The target is a thioredoxin domain-containing protein from Triparma, possibly a single domain of it: MVQLLNLPLTDLHTADDTDISTIAANSNGLIIDFWTTKCTRCPAALDKLHSLTTNPLYSNYTILSIVCDSLDPAREILHSSKAVKWPNIRHLYTNIDSKEAAKKHYGFNQVPFYVVYEDGEVKEASNKVDFAALVAPKHEEEKKEDREFCMDEDF

The starting design is a 63-residue minibinder: QSPAMRRMMRRIMRRILRRMLRMTQRMVLMLQRRGEEEDKEMIRIGEMMLKMIARMQRAVNAQ

A model of the two together, with the target as the first chain:
């Protein structure tokens, strides 16, 4: 299983510097969308992710967009009118060296690319994620207490 | 309380909140799949619980 790669990030709203490891330590789960300003399919992917921010089933996730190419064009897209686009997603920038590190680490060459991190591990690293499966019932938890508790019969 | 005790209590609270989250997600999904009119209020309550659990998880993480 691939590990969560730490990357330096600049928050596009506050201009503060941070990194993925710091955000992960303060979050219950992360859904990360890597995108670029020239990607024609990326706005629709962000629309889909934004719909999750108002769905209570996904309330435990912090949703991040990480733009990987150009800071100023990204700001224009995110603030393209009188209103901020995708206001419930945390928008961040990472530089070209970090983009190349992420491409090598996760093995992707196209955007949008997603990383789902939960319970201390990367659950998904893919260009396509089934978000409904992230919240579906699971009976394969293998801790003894979780296994015993997950039995369908009453204890 | 000692620093060790606070760390232990935080770990216990995280475990409890994660279990509550999973249980509430299962309940909401089961009721949504059934699609019964009589379950709509219970779904609404479950959705409020999911939001509250997530807020509590954030509070525990901020300690």
């Amino acid at each position: 299983m691939v590990q969560l790669l730490n990357l330096p990030l600049t928050d596009l709203h506050t201009a503060d510097d941070t990194d993925i490891s710091t955000i992960a330590a303060n979050s219950n789960g992360l859904i990360i969308d890597f995108w670029t300003t020239k990607c024609t399919r990326c706005p629709a992917a962000l629309d889909k992710l934004h719909s999750l921010t108002t769905n209570p089933l996904y309330s435990n996730y912090t949703i991040l967009s990480i733009v990987c190419d150009s800071l100023d064009p990204a700001r224009e897209i995110l603030h393209s009118s009188k209103a901020v686009k995708w206001p419930n997603i945390r928008h961040l920038y990472t530089n070209i060296d970090s983009k190349e590190a992420a491409k090598k680490h996760y093995g992707f060459n196209q955007v949008p690319f997603y990383v789902v991190y939960e319970d201390g591990e990367v659950k998904e690293a893919s260009n396509k994620v089934d978000f409904a499966a992230l919240v579906a019932p699971k009976h394969e938890e293998e801790k003894k207490e979780d296994r015993e508790f997950c039995m369908d019969e009453d204890f | 309380q000692s620093p060790a005790m606070r760390r232990m209590m935080r770990r216990i609270m995280r475990r409890i909140l994660r279990r509550m989250l999973r249980m509430t997600q299962r309940m909401v999904l089961m009721l949504q799949r059934r699609g019964e009119e009589e379950d709509k209020e219970m779904i609404r309550i479950g959705e409020m619980m999911l939001k509250m659990i997530a807020r509590m998880q954030r509070a525990v993480n901020a300690q």

The site consists mostly of target loops, and the binder meets it with two helices. In helix 1, Arg18 and Arg22 form salt bridges with target Asp119, while Leu21, Gln25, Arg26, Val28 and Leu29 lie along target Leu57, Asn60 and Val135 to Pro137. In helix 2, Glu47, Leu50, Lys51 and Ala54 cover the target loop from Pro56 to Ser59, and Gln57 and Asn61 hydrogen-bond to target Asn28.

All structures and outcomes here come from computation, with nothing measured at the bench. Each variant is made from the running best, initially the starting design, and compared with it. Mutations are always in the binder.

## Variant 1: position 26

Arg26 to Tyr leaves predicted binding about the same. Both side chains rest against target Pro137 from helix 1. A proline ring can sit beside either an aromatic face or the aliphatic part of arginine, which may explain the tie. Arg26 stays.

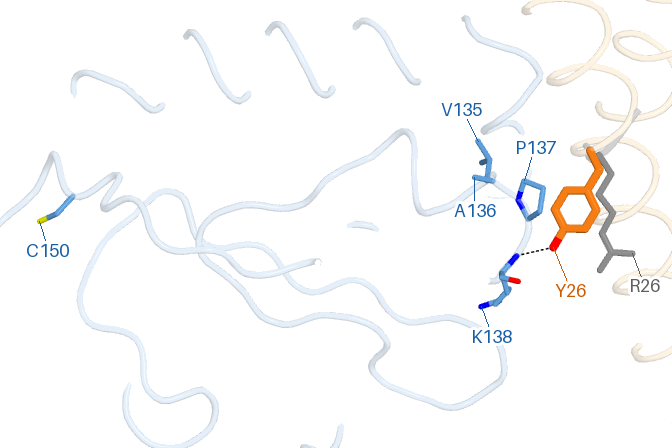
Arg26 to Tyr near target Val135, Ala136 and Pro137, with the old side chain gray, the new one orange and target residues blue. These views use one predicted model apiece and draw its polar contacts as dashes; the discussion ignores those that don't recur across predictions.

## Variant 2: positions 22 and 29

Arg22 to Asp with Leu29 to Tyr is predicted to bind worse. Asp22 loses the salt bridge to target Asp119, although binder Arg18 gains one with target Glu118. Tyr29 keeps leucine's contacts with target Leu57, Val135 and Ala136 and adds Pro137. The charge reversal is a plausible cause, but the tyrosine may contribute.

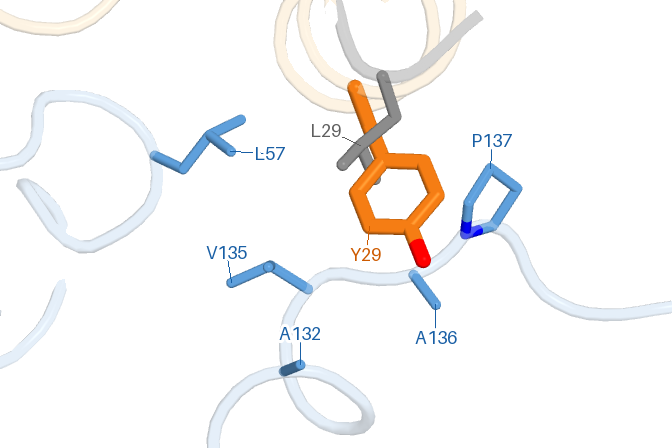
Leu29 to Tyr among target Leu57, Val135, Ala136 and Pro137.

## Variant 3: positions 29 and 47

Leu29 to Ala with Glu47 to Arg ranks lower. Ala29 only grazes target Leu57 and Val135, whereas Arg47 remains against target Pro56. Binder Gln25 trades its side-chain packing against target Leu57 for a hydrogen bond to Asn60. Thinner hydrophobic contact seems the likelier problem, though neither mutation is tested alone.

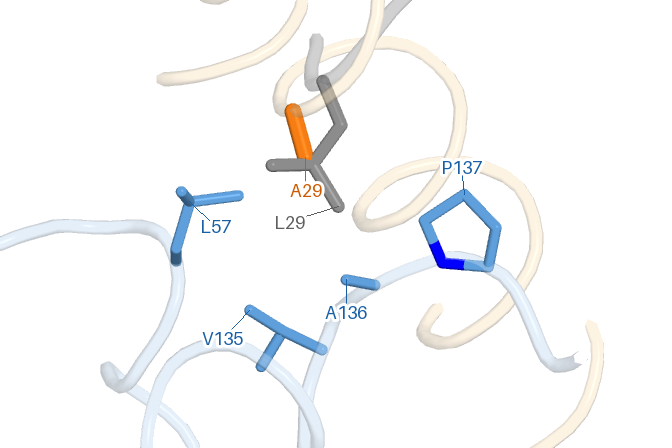
Leu29 to Ala beside target Leu57, Val135 and Ala136.

## Variant 4: positions 15 and 28

With Arg15 to Met and Val28 to Asn, predicted binding is far weaker, and the binder cannot be placed reliably. Arg15 has no lasting target contact in the running best, but Val28 touches target Leu57. A polar amide is a poor partner for leucine, so suspicion falls on position 28, without clearing position 15.

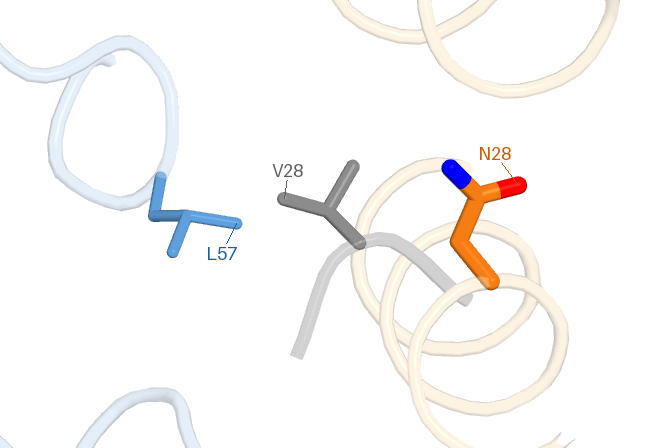
Val28 to Asn next to target Leu57.

## Variant 5: positions 22 and 51

Arg22 to Met with Lys51 to Met is predicted to impair binding severely. No trustworthy arrangement of the complex emerges, so only the old contacts can guide us. Methionine cannot replace Arg22's salt bridge to target Asp119, though it could in principle follow Lys51 along target Pro56. The pair also removes positive charge facing an acidic part of the target, and the effects cannot be separated.

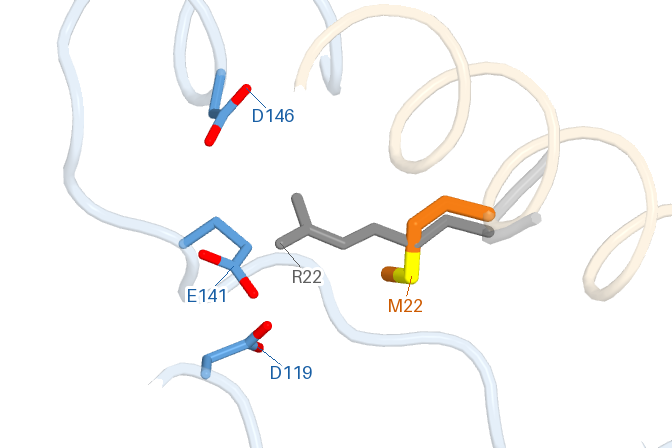
Arg22 to Met near target Asp119, with the variant superimposed on the earlier design's pose.

## Variant 6: position 54

Ala54 to Tyr ranks far lower, and the binder's position becomes uncertain. The alanine methyl group on helix 2 sits against target Ser59. Where a helix approaches a loop this closely, there is probably no room for an aromatic ring.

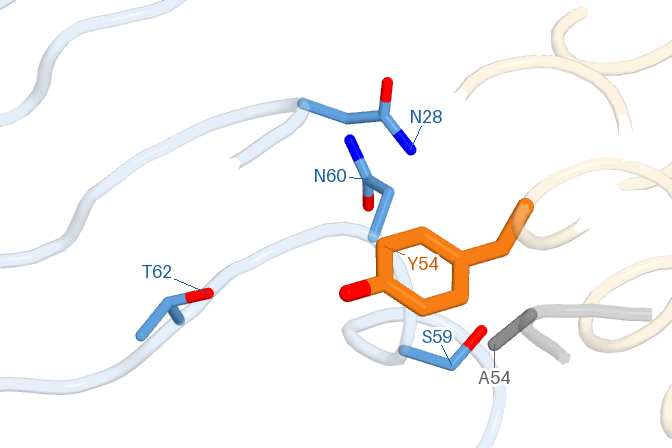
Ala54 to Tyr near target Asn28, Ser59 and Asn60.

## Variant 7: positions 18 and 51

Arg18 to Thr with Lys51 to Ile is predicted to improve binding. Thr18 gives up the salt bridge and only brushes target Asp119. Ile51 takes over lysine's contact with target Pro56, and binder Arg58 gains a hydrogen bond to the backbone of target Ser59. A nonpolar side chain may suit the proline better, but the credit belongs to the pair. Both mutations carry forward in the new running best.

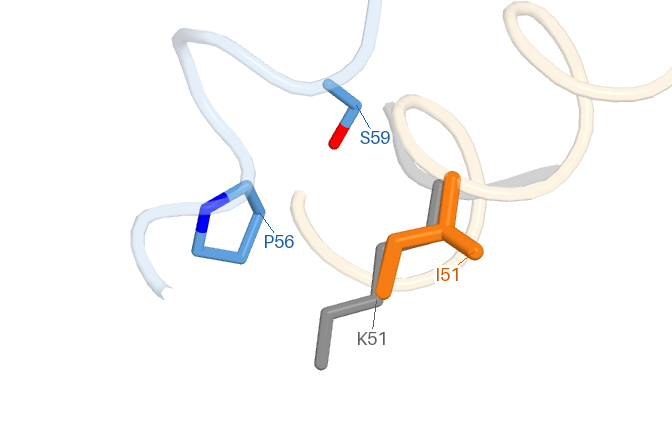
Lys51 to Ile beside target Pro56 and Ser59.

## Variant 8: position 21

Leu21 to Ala makes predicted affinity much lower. Leucine reaches target Asn60, and alanine has no lasting contact. Binder Gln25 also loses target Val135, and binder Arg58 loses its bond to target Ser59. A new hydrogen bond from binder Asn61 to the backbone of target Asn26 does not compensate. Bulk at position 21 appears to steady the wider interface.

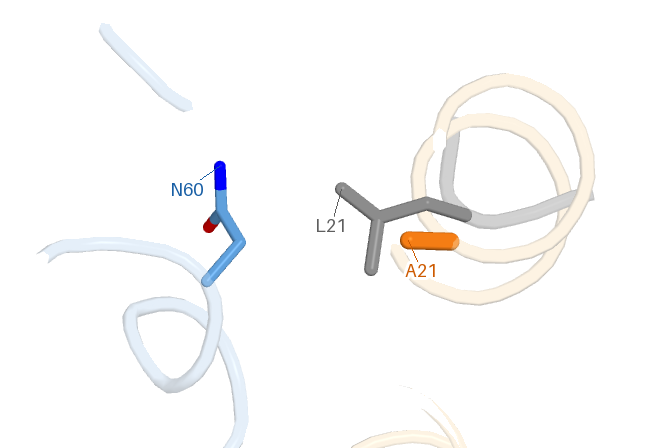
Leu21 to Ala opposite target Asn60.

## Variant 9: positions 29 and 33

Leu29 to Arg with Arg33 to Asn is predicted to bind much worse. The binder shifts, and its Gln25 gains a hydrogen bond to target Asn60. Arg29 merely skims target Leu57, Ala132 and Val135 to Pro137, while position 33 has no stable contact before or after. Putting a charge on this nonpolar patch is the likely, though unisolated, cause.

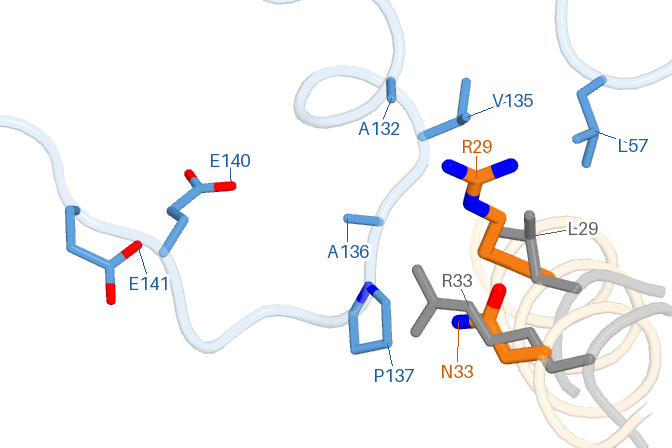
Leu29 to Arg and Arg33 to Asn, with target Leu57, Ala132 and Val135 to Pro137.

## Variant 10: position 50

Leu50 to Asp is predicted to impair binding greatly, leaving no dependable placement for the binder. Leu50, on helix 2, covers target Pro56 and Leu57. Aspartate presumably both removes that hydrophobic contact and asks a carboxylate to shed water with no charged partner in return.

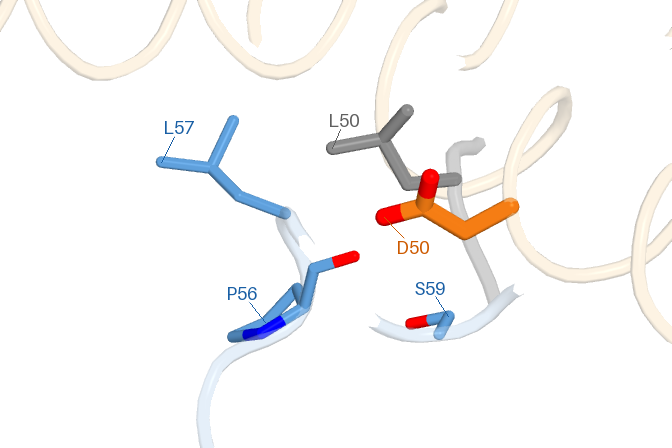
Leu50 to Asp near target Pro56, Leu57 and Ser59, with the variant overlaid on the earlier design's pose.

## Variant 11: positions 47 and 61

Glu47 to Phe with Asn61 to Tyr ranks far lower. Phe47 still meets target Pro56. Tyr61 spreads over target Asn26, Ser27 and Asn28 but lacks asparagine's hydrogen bond to Asn28. Touching more residues is evidently no guarantee of a better fit, and these contacts do not fully explain so large a drop.

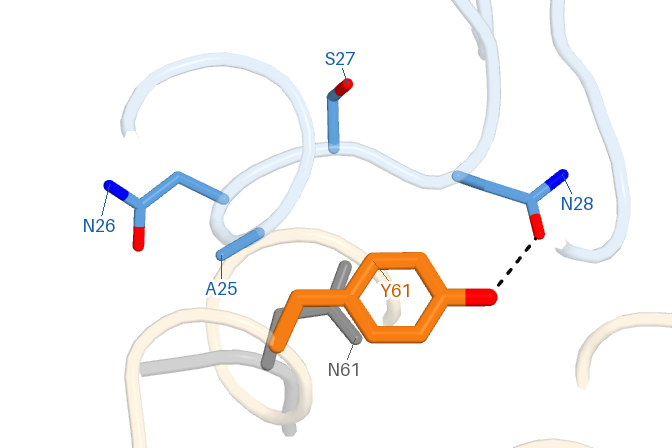
Asn61 to Tyr beside target Asn26, Ser27 and Asn28.

## Variant 12: positions 25 and 58

For Gln25 to Ala with Arg58 to Lys, predicted binding is much weaker. The hydrogen bonds from these positions to the backbones of target Leu57 and Ser59, respectively, both disappear. The binder slides: its Ala25 now touches target Pro56 and Leu57, its Val28 leaves Leu57, and its Glu47 and Leu50 leave Pro56. Binder Arg14, Arg15 and Arg22 find new contacts, but the original bonds may be what holds the helices in register.

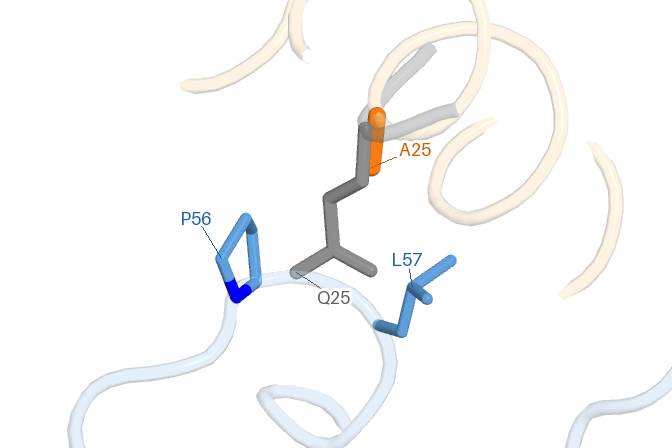
Gln25 to Ala near target Pro56 and Leu57, with the old binder laid onto the new pose.

## Variant 13: positions 22 and 47

Arg22 to Asn with Glu47 to Asp is predicted to bind far worse, and the docking becomes unreliable. In the running best, Arg22 pairs with target Glu118 and Glu47 lies against target Pro56. Asparagine cannot form the salt bridge, and aspartate offers the proline less aliphatic surface. Both also favor helices less than the residues they replace, so either could contribute.

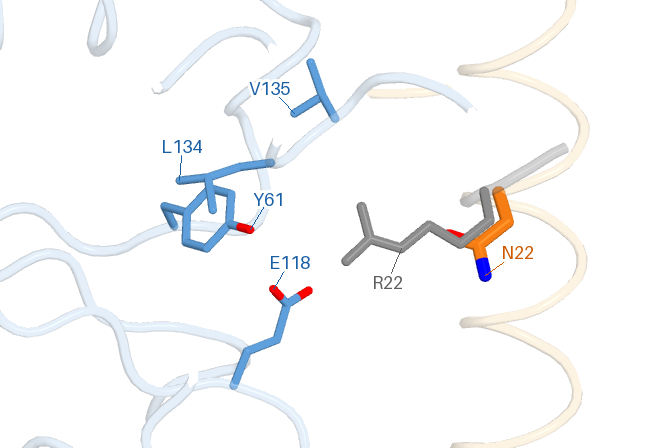
Arg22 to Asn near target Glu118, with the variant superimposed on the earlier design's pose.

## Variant 14: positions 28 and 47

Val28 to Gln with Glu47 to Gln gives lower predicted affinity. Gln28 still touches target Leu57 and Gln47 still touches target Pro56, so the contacts alone do not explain the result. As in variant 4, an amide may be a poorer neighbor for leucine than valine is.

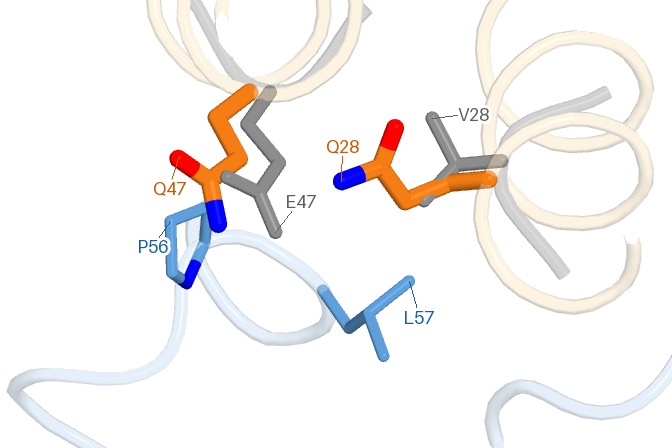
Val28 to Gln and Glu47 to Gln beside target Pro56 and Leu57.

## Variant 15: position 26

Arg26 to Gln ranks about level with the running best. Glutamine keeps the contact with target Pro137, as tyrosine does in variant 1. This contact seems to need neither a charge nor a particular shape. Arg26 is retained.

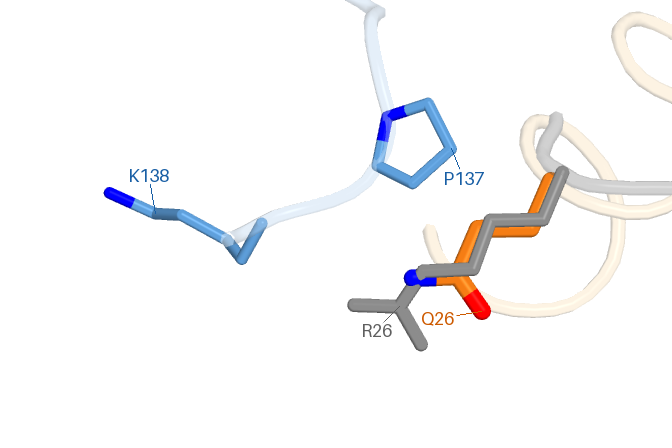
Arg26 to Gln near target Pro137 and Lys138.

## Variant 16: position 54

With Ala54 to Glu, predicted affinity is far lower, and no convincing complex forms. Glutamate differs chemically from the tyrosine of variant 6, but both are much larger than alanine. Lack of space against target Ser59 would account for both results.

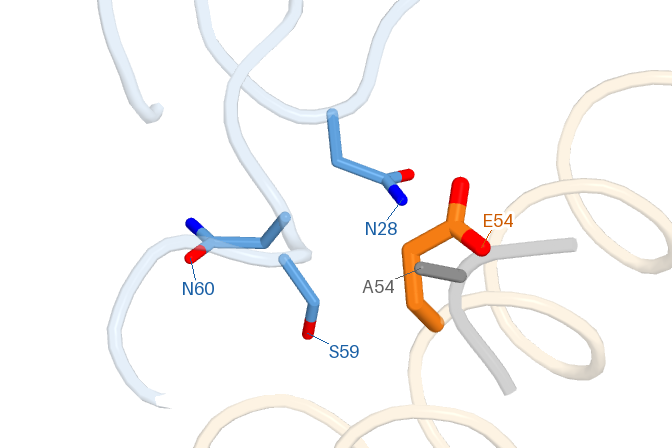
Ala54 to Glu near target Asn28, Ser59 and Asn60.

## Variant 17: position 58

Arg58 to Ser is predicted to impair binding. Arginine reaches from helix 2 to hydrogen-bond with the backbone of target Ser59, whereas serine only glances off target Asn28. Binder Asn61 gains a bond to the backbone of target Asn26, which does not make up the difference. Position 58 appears to need a donor with long reach.

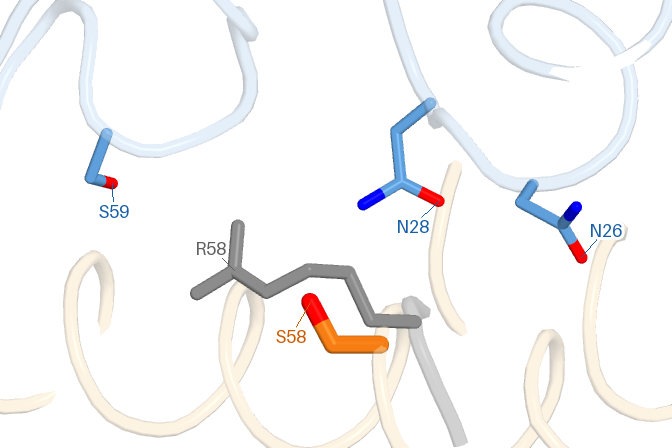
Arg58 to Ser among target Asn26, Asn28 and Ser59.

## Variant 18: position 21

Leu21 to Phe is predicted to bind better. Like leucine, phenylalanine lies against target Asn60, and its broad ring may cover the amide more fully, consistent with the loss seen for alanine. Binder Asn61 switches its hydrogen bond from target Asn28 to the backbone of Asn26. Binder Gln25 loses its packing against target Leu57 but keeps the backbone bond. Phe21 joins Thr18 and Ile51 in the running best.

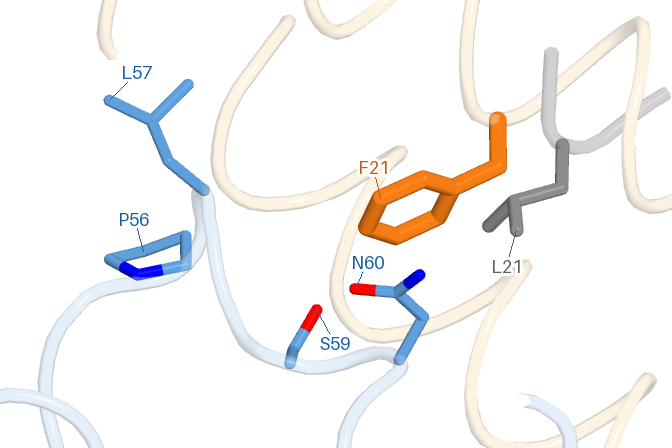
Leu21 to Phe beside target Pro56, Leu57, Ser59 and Asn60.

## Variant 19: positions 18 and 22

Thr18 to Val with Arg22 to Glu ranks lower. Val18 loses only faint contacts with target Asn28 and Asp119. Glu22 replaces salt bridges to target Glu118 and Asp119 with a negative charge close to Asp119, which probably matters more. Binder Asn61 regains its bond to target Asn28, but neither mutation is kept.

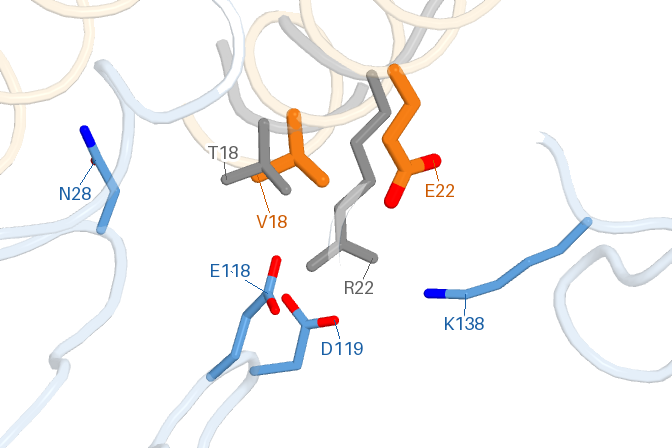
Arg22 to Glu and Thr18 to Val near target Asn28, Glu118 and Asp119.

## What the target wants

The overall best is variant 18, which carries Arg18 to Thr, Leu21 to Phe and Lys51 to Ile. It ranks far higher than the start, with a confidently predicted interface.

Its sequence is: QSPAMRRMMRRIMRRILTRMFRMTQRMVLMLQRRGEEEDKEMIRIGEMMLIMIARMQRAVNAQ

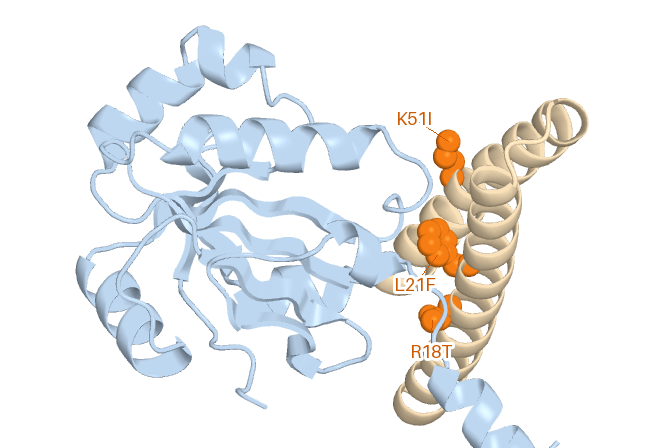
The final complex, with the target pale blue, the binder pale orange and side chains that differ from the start as orange spheres.

The predictions favor hydrophobic cover for target Pro56, Leu57 and Val135, supplied by binder Val28, Leu29, Leu50 and Ile51. Evidence is most direct for Leu50, since the others change only in pairs. Binder position 21 favors a large nonpolar side chain against target Asn60, with phenylalanine ahead of leucine. Position 54 favors a small one against target Ser59.

Around this core, the predictions favor binder Gln25 and Arg58 bonding to the target backbone at Leu57 and Ser59, and Asn61 bonding to the target's Asn26 to Asn28 loop. They also favor Arg22 facing target Glu118 and Asp119: every variant replacing it ranks lower, though each carries a second mutation. The same caveat applies to binder Glu47, beside target Pro56. Binder position 26 tolerates both replacements tried, and the salt bridge from position 18 appears dispensable.

The changes to avoid, by these predictions, are polar or charged groups on the hydrophobic core, bulk at binder position 54, short side chains at 21, 25, 29 or 58, and loss of the positive charge at 22.